Client: The target is a metal sensitive transcriptional repressor from Thermaceae.

Target sequence: MNTTDLGPEVVESILKRLRRIEGQVRGLQKMVQEGRPCDEVLTQMTATKKAMESAANVILKEFLVLCAAEVAEGNAAKPDEIATVLKKFV

Starting minibinder: SRIRNSIQDMLRKVRKERKKASKSGSKKKGKKAKAIEKLFSALRTFLSVLEAADDADDDDDDDDDLQEELRRAMRRVLAEARYAQRVEAEAAAA

This is the structural model for those sequences.
Amino acid sequence: MNTTDLGPEVVESILKRLRRIEGQVRGLQKMVQEGRPCDEVLTQMTATKKAMESAANVILKEFLVLCAAEVAEGNAAKPDEIATVLKKFV
Amino acid sequence: SRIRNSIQDMLRKVRKERKKASKSGSKKKGKKAKAIEKLFSALRTFLSVLEAADDADDDDDDDDDLQEELRRAMRRVLAEARYAQRVEAEAAAA
């Protein structure tokens, strides 16, 4: 299963989140180059970590729903695939 | 949410299939449907906890409790997925 299986609306939502994260990372680079206070940089870094975790959770939720749909349709290999994906999320 | 609604619809379908298997007396179909129902119930719990953890304020002690609940729910999904896979393998070998 790959990201094209998620559908164009879900893929675009994920890409929008990733583009936002890219901007946050660029902002962090600028803050470090400008010599901003370390506590301010760490606060923004924490926000970036949360944004990345949220993006990962979107992908995980959508993937698990697709796997469940395949299981419901009788695809015998999909319970193993669910287990494999969840182990990576630990 | 759309994700919770999708899982609930799948649960309804599997529960209906379980009832059909009970009426027809099919032990193989009933065991498969029960295993899938358990897996989907565990998935619903996991997805609900994941949404709660995603919404939680990181400054709260509740986030640590939600993270532990998330790990517990994930272990249940793993266990039910392994069981469903064993049931599938037994049916294929028969």

Consultant: All structures and binding changes here are computed predictions, not experimental observations.

Client: The first candidate changes binder isoleucine 3 to alanine, aspartate 54 to proline, arginine 82 to glutamate and glutamine 85 to histidine. Ile3 touches target Lys61 and Val65, Asp54 meets target Ser54, Arg82 lies near target Lys87, and Gln85 hydrogen-bonds to the target backbone at Ala76 and Asp80.

Consultant: It ranks about the same, so the start remains the working design. Glu82 turns a like-charge pairing with target Lys87 into a salt bridge, but Ala3 loses target Val65 and Pro54 has no steady partner. Gains and losses may cancel.

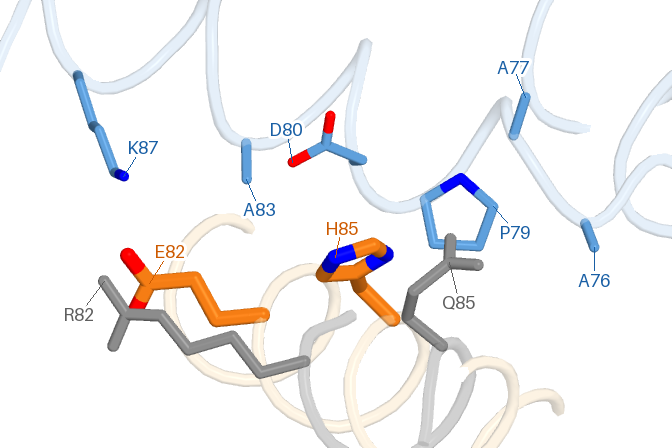
Glutamine 85 to histidine and arginine 82 to glutamate near target Asp80 and Lys87, with old side chains gray, new ones orange and target residues blue. Here and below, any dashes link polar atoms that lie close in one sampled model; some don't hold up in repeat predictions, and the text doesn't count them.

Client: What about isoleucine 3 to alanine, leucine 47 to histidine, arginine 82 to lysine and alanine 84 to glutamate? Leu47 rests against target Lys61, and Ala84 against target Pro79.

Consultant: Predicted affinity decreases sharply, with no reliable placement. Ala3 is tolerated in the previous candidate, so polar groups at packing positions 47 and 84 are likelier causes.

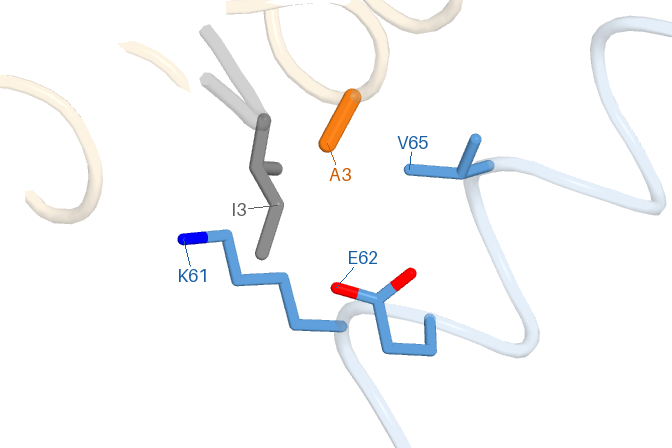
Isoleucine 3 to alanine beside target Lys61, Glu62 and Val65.

Client: And isoleucine 7 to glutamine with phenylalanine 40 to aspartate? Ile7 grazes target Ala68, while Phe40, on helix 2, covers target Ala68, Val71 and Ala72.

Consultant: It ranks worse, and its binding geometry is uncertain. That nonpolar patch probably cannot repay the cost of stripping water from aspartate.

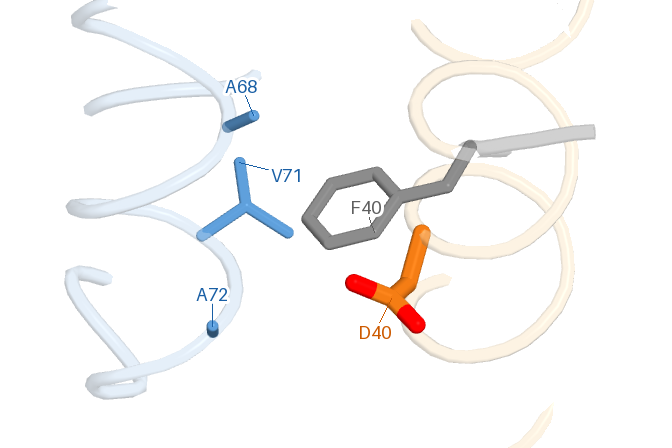
Phenylalanine 40 to aspartate by target Ala68, Val71 and Ala72.

Client: How about aspartate 54 to arginine and leucine 78 to phenylalanine? Asp54 touches target Ser54; Leu78, on helix 3, sits among target Ala83, Leu86 and Lys87.

Consultant: The pair is computed to be strongly unfavorable, leaving no dependable pose. The ring may be too bulky, or Arg54 may repel nearby target lysines.

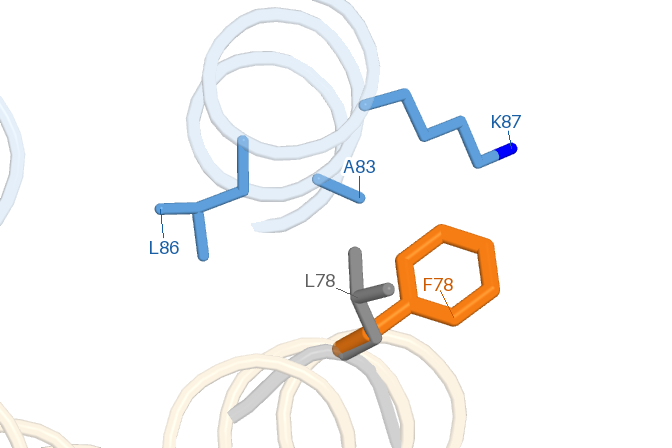
Leucine 78 to phenylalanine, overlaid on the earlier pose, by target Ala83, Leu86 and Lys87.

Client: Next come glutamine 85 to alanine and alanine 89 to arginine. Gln85 has those backbone hydrogen bonds, while Ala89 has no stable contact.

Consultant: This ranks better and becomes the working design. Ala85 nestles against target Pro79 and Asp80, and binder Asp54 gains a salt bridge to target Lys61. A small residue may let helix 3 settle better, though Arg89 could contribute without steady contact.

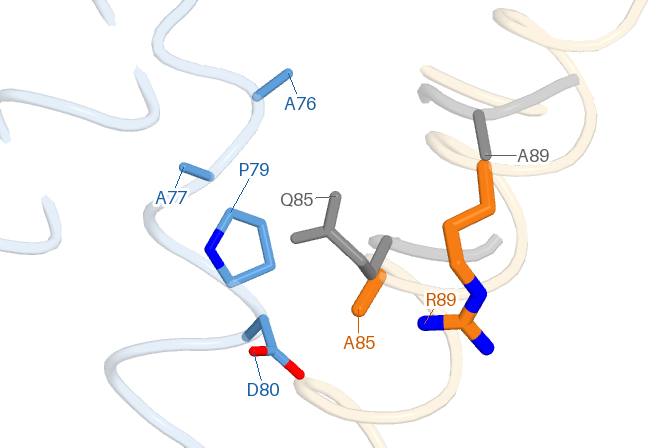
Glutamine 85 to alanine and alanine 89 to arginine near target Pro79 and Asp80.

Client: What of serine 6 to glycine, leucine 47 to valine, arginine 75 to asparagine and alanine 85 to valine? In order, they touch target Val65 (faintly), Lys61, Val90, and Pro79 with Asp80.

Consultant: It ranks far worse and cannot be placed reliably. All four replacements are poorer helix formers, which may destabilize the binder.

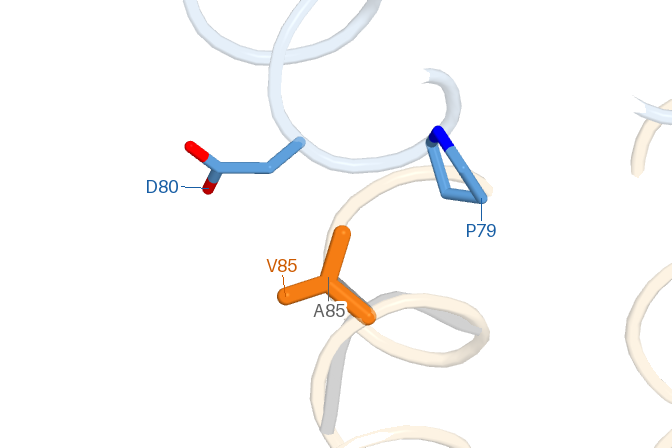
Alanine 85 to valine, overlaid on the earlier pose, by target Pro79 and Asp80.

Client: And alanine 53 to leucine alone? Ala53 has no lasting target contact.

Consultant: Predicted affinity is essentially unchanged, and the edit is dropped. Leu53 finds no partner either, which likely explains why.

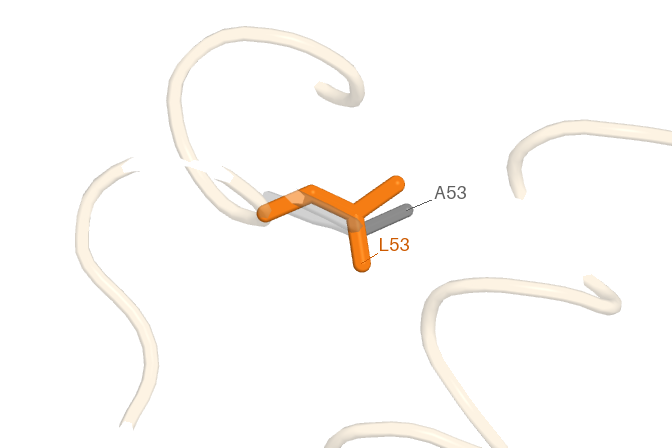
Alanine 53 to leucine, with no target residue close enough to draw.

Client: Consider leucine 50 to aspartate, aspartate 54 to glutamate, valine 77 to methionine and alanine 85 to lysine. Leu50 and Asp54 engage target Asn57 and Lys61, Val77 target Leu86, and Ala85 target Pro79 and Asp80.

Consultant: Predicted affinity decreases greatly. Asp50 and Lys85 form salt bridges with target Lys61 and Asp80 respectively, but lose packing against target Asn57 and Pro79. Charge pairs seem a poor trade for close fit here.

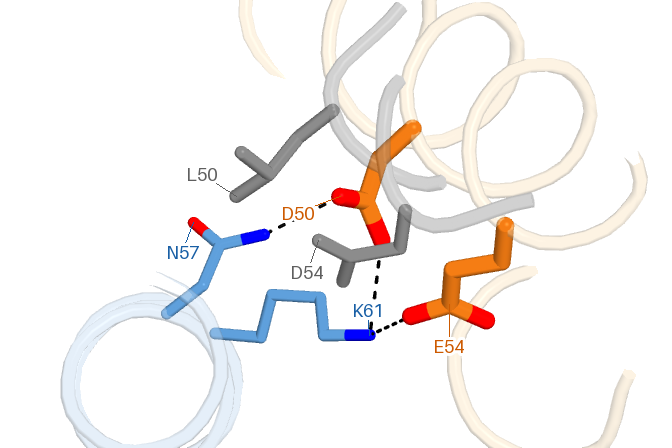
Leucine 50 to aspartate and aspartate 54 to glutamate by target Asn57 and Lys61.

Client: What about phenylalanine 46 to tyrosine and tyrosine 83 to arginine? Phe46 lies against target Leu60 and Leu64; Tyr83 has no steady partner.

Consultant: The pair is computed to be favorable and is carried forward. Tyr46 keeps only target Leu64, Arg83 stays unengaged, and binder Lys13 gains a salt bridge to target Glu73. Contacts at the edited positions don't explain the gain.

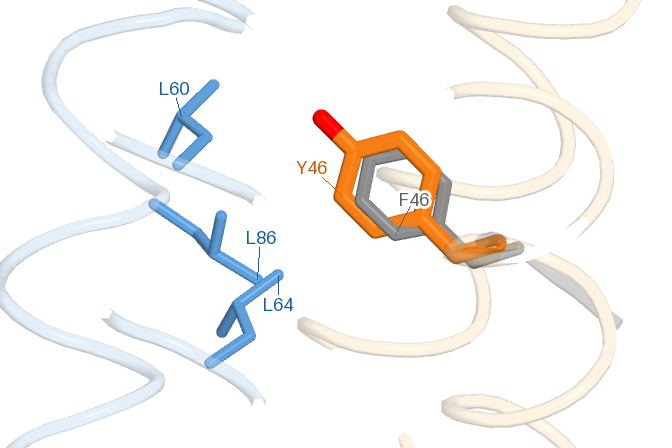
Phenylalanine 46 to tyrosine among target Leu60, Leu64 and Leu86.

Client: Now isoleucine 3 to alanine, serine 41 to alanine, alanine 81 to isoleucine and glutamate 88 to glutamine? Ile3 touches target Lys61 and Val65, Ser41 nothing consistently, Ala81 target Ile82 and Ala83, and Glu88 target Ala76.

Consultant: This ranks worse. The binder shifts, Ala3 disengages, Ile81 meets target Pro79, and Gln88 hydrogen-bonds to target Val71's backbone. Bulk at 81 may displace helix 3.

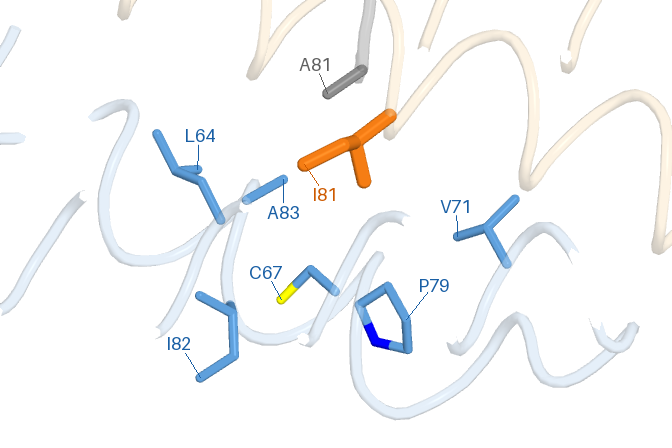
Alanine 81 to isoleucine near target Pro79, Ile82 and Ala83.

Client: How do leucine 50 to methionine and aspartate 63 to asparagine fare? Leu50 contacts target Asn57 and Lys61; Asp63, in a loop, pairs with target Lys50.

Consultant: They rank level with the working design, which stays. Met50 keeps both contacts and adds target Leu60, perhaps offsetting the salt bridge that Asn63 gives up.

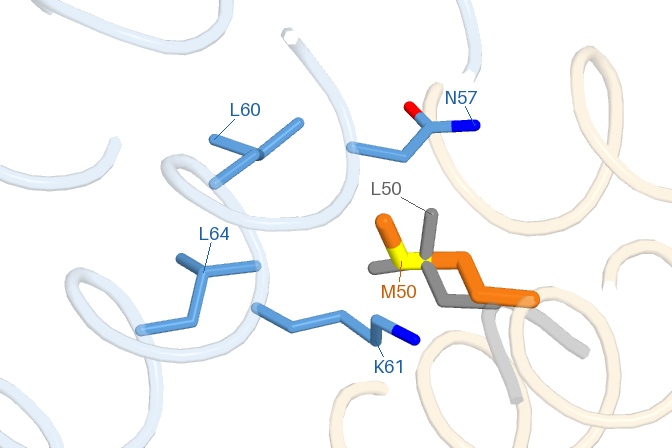
Leucine 50 to methionine by target Asn57, Leu60 and Lys61.

Client: Take isoleucine 7 to methionine, methionine 10 to leucine, leucine 43 to isoleucine and arginine 82 to isoleucine. Ile7 skims target Ala68, Met10 covers target Ala68 and Ala69, Leu43 meets target Leu64, and Arg82 neighbors target Lys87.

Consultant: Predicted affinity increases, and all four are kept. Met7 sits against target Ala68, Leu10 and Ile43 preserve their positions' contacts, and binder Tyr46 now hydrogen-bonds to target Asn57. Fuller packing and removing Arg82's repulsion may both help, but neither is isolated.

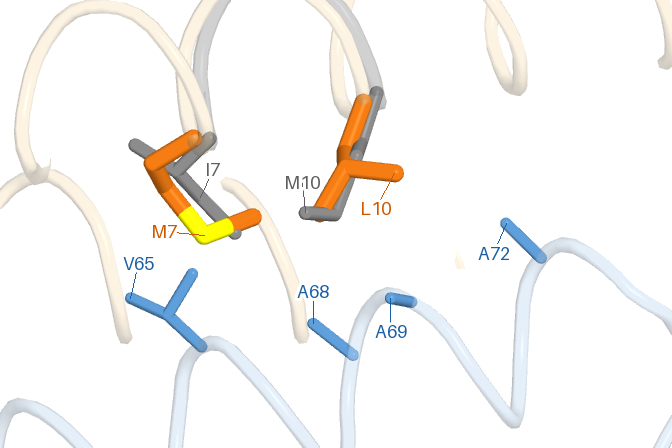
Methionine 10 to leucine and isoleucine 7 to methionine along target Val65, Ala68 and Ala69.

Client: And methionine 74 to glutamine? Met74, on helix 3, leans on target Leu86 and Val90.

Consultant: It ranks better and joins the working design. Gln74 trades that packing for a hydrogen bond to target Asn57, while binder Tyr46 gains packing against target Asn57 and Leu60. Pairing one amide with another plausibly suits this polar spot.

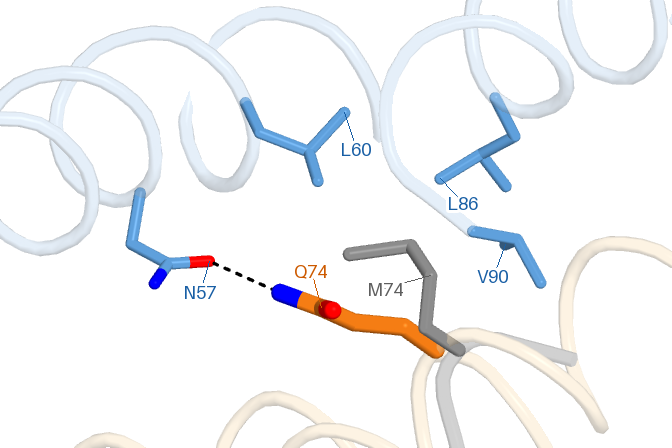
Methionine 74 to glutamine among target Asn57, Leu60, Leu86 and Val90.

Client: What about isoleucine 3 to tyrosine, tyrosine 46 to glutamine, arginine 75 to tryptophan and alanine 84 to tyrosine? Ile3 touches target Lys61, Glu62 and Val65; Tyr46 target Asn57, Leu60, Lys61 and Leu64; Arg75 target Val90; and Ala84 target Pro79.

Consultant: The set is computed to be highly unfavorable, with no trustworthy arrangement. Losing Tyr46's ring could hurt, as could crowding from three new aromatics.

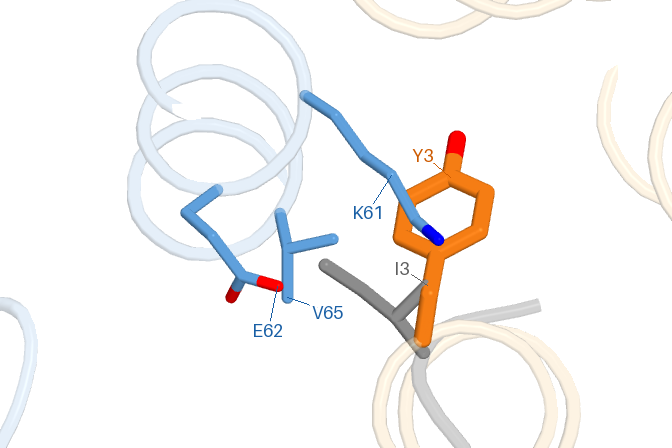
Isoleucine 3 to tyrosine beside target Lys61, Glu62 and Val65.

Client: And isoleucine 3 to proline with alanine 81 to isoleucine? Ile3 has those same partners, and Ala81 faces target Ile82 and Ala83.

Consultant: It ranks far worse. Pro3 loses hold of the target, and Ile81 reaches target Pro79 while binder Ala84 loses it. Proline may disturb helix 1, and isoleucine may crowd helix 3.

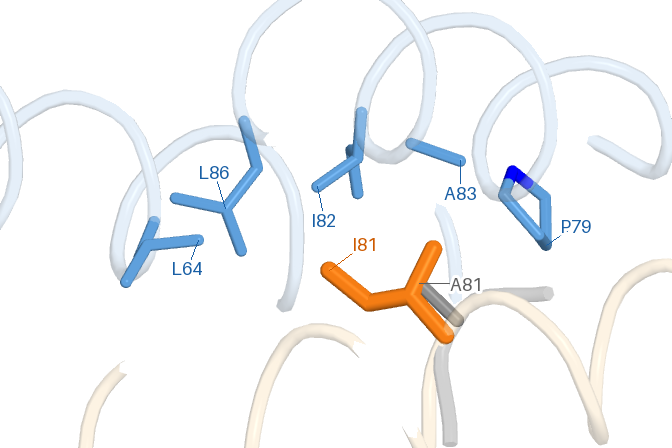
Alanine 81 to isoleucine by target Pro79, Ile82 and Ala83.

Client: How about leucine 39 to tryptophan and alanine 85 to valine? Leu39 just brushes target Ile82; Ala85 contacts target Pro79 and Asp80.

Consultant: Predicted affinity decreases. Val85 keeps those partners and Trp39 reaches target Val71, Pro79 and Ile82, but binder Ala81 loses target Ile82. Added bulk may spoil the fit despite new contacts.

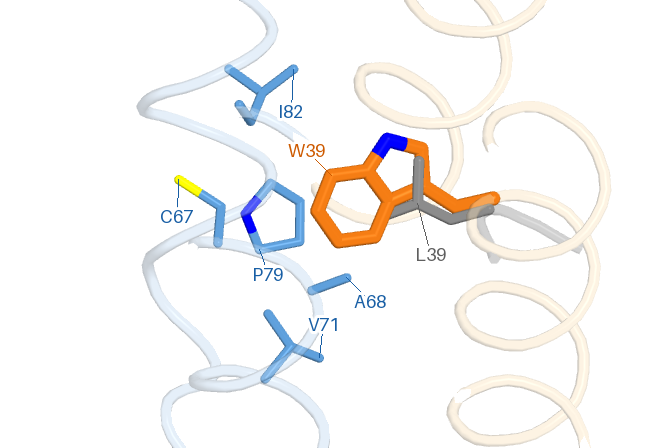
Leucine 39 to tryptophan near target Val71, Pro79 and Ile82.

Client: Which design is best overall?

Consultant: The working design that gains Gln74, which ranks far better than the start and has a confidently predicted interface. It also carries Met7, Leu10, Ile43, Tyr46, Ile82, Arg83, Ala85 and Arg89.

Final sequence: SRIRNSMQDLLRKVRKERKKASKSGSKKKGKKAKAIEKLFSAIRTYLSVLEAADDADDDDDDDDDLQEELRRAQRRVLAEAIRAARVEREAAAA

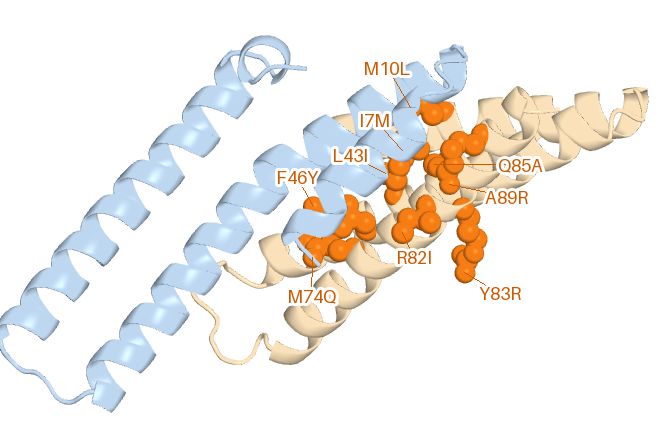
The final complex, with the target pale blue, the binder pale orange and side chains that differ from the start as orange spheres.

Client: What does this target want from a binder?

Consultant: The predictions favor nonpolar side chains at binder positions 3, 7, 10, 40, 43, 47 and 50, along the target helix from Asn57 to Ala72, with binder Tyr46 and Gln74 hydrogen-bonding to target Asn57. On helix 3, they favor aliphatic residues at 77 and 78 against target Leu86, and alanines at 81, 84 and 85 against target Pro79 through Ala83. Salt bridges to target Lys50, Glu62 and Glu73 complete the modelled interface.

They disfavor charges at packing positions, bulk around those alanines, and helix-weakening residues such as glycine or a proline at position 3. These cautions come from combined edits, so each position's share remains uncertain.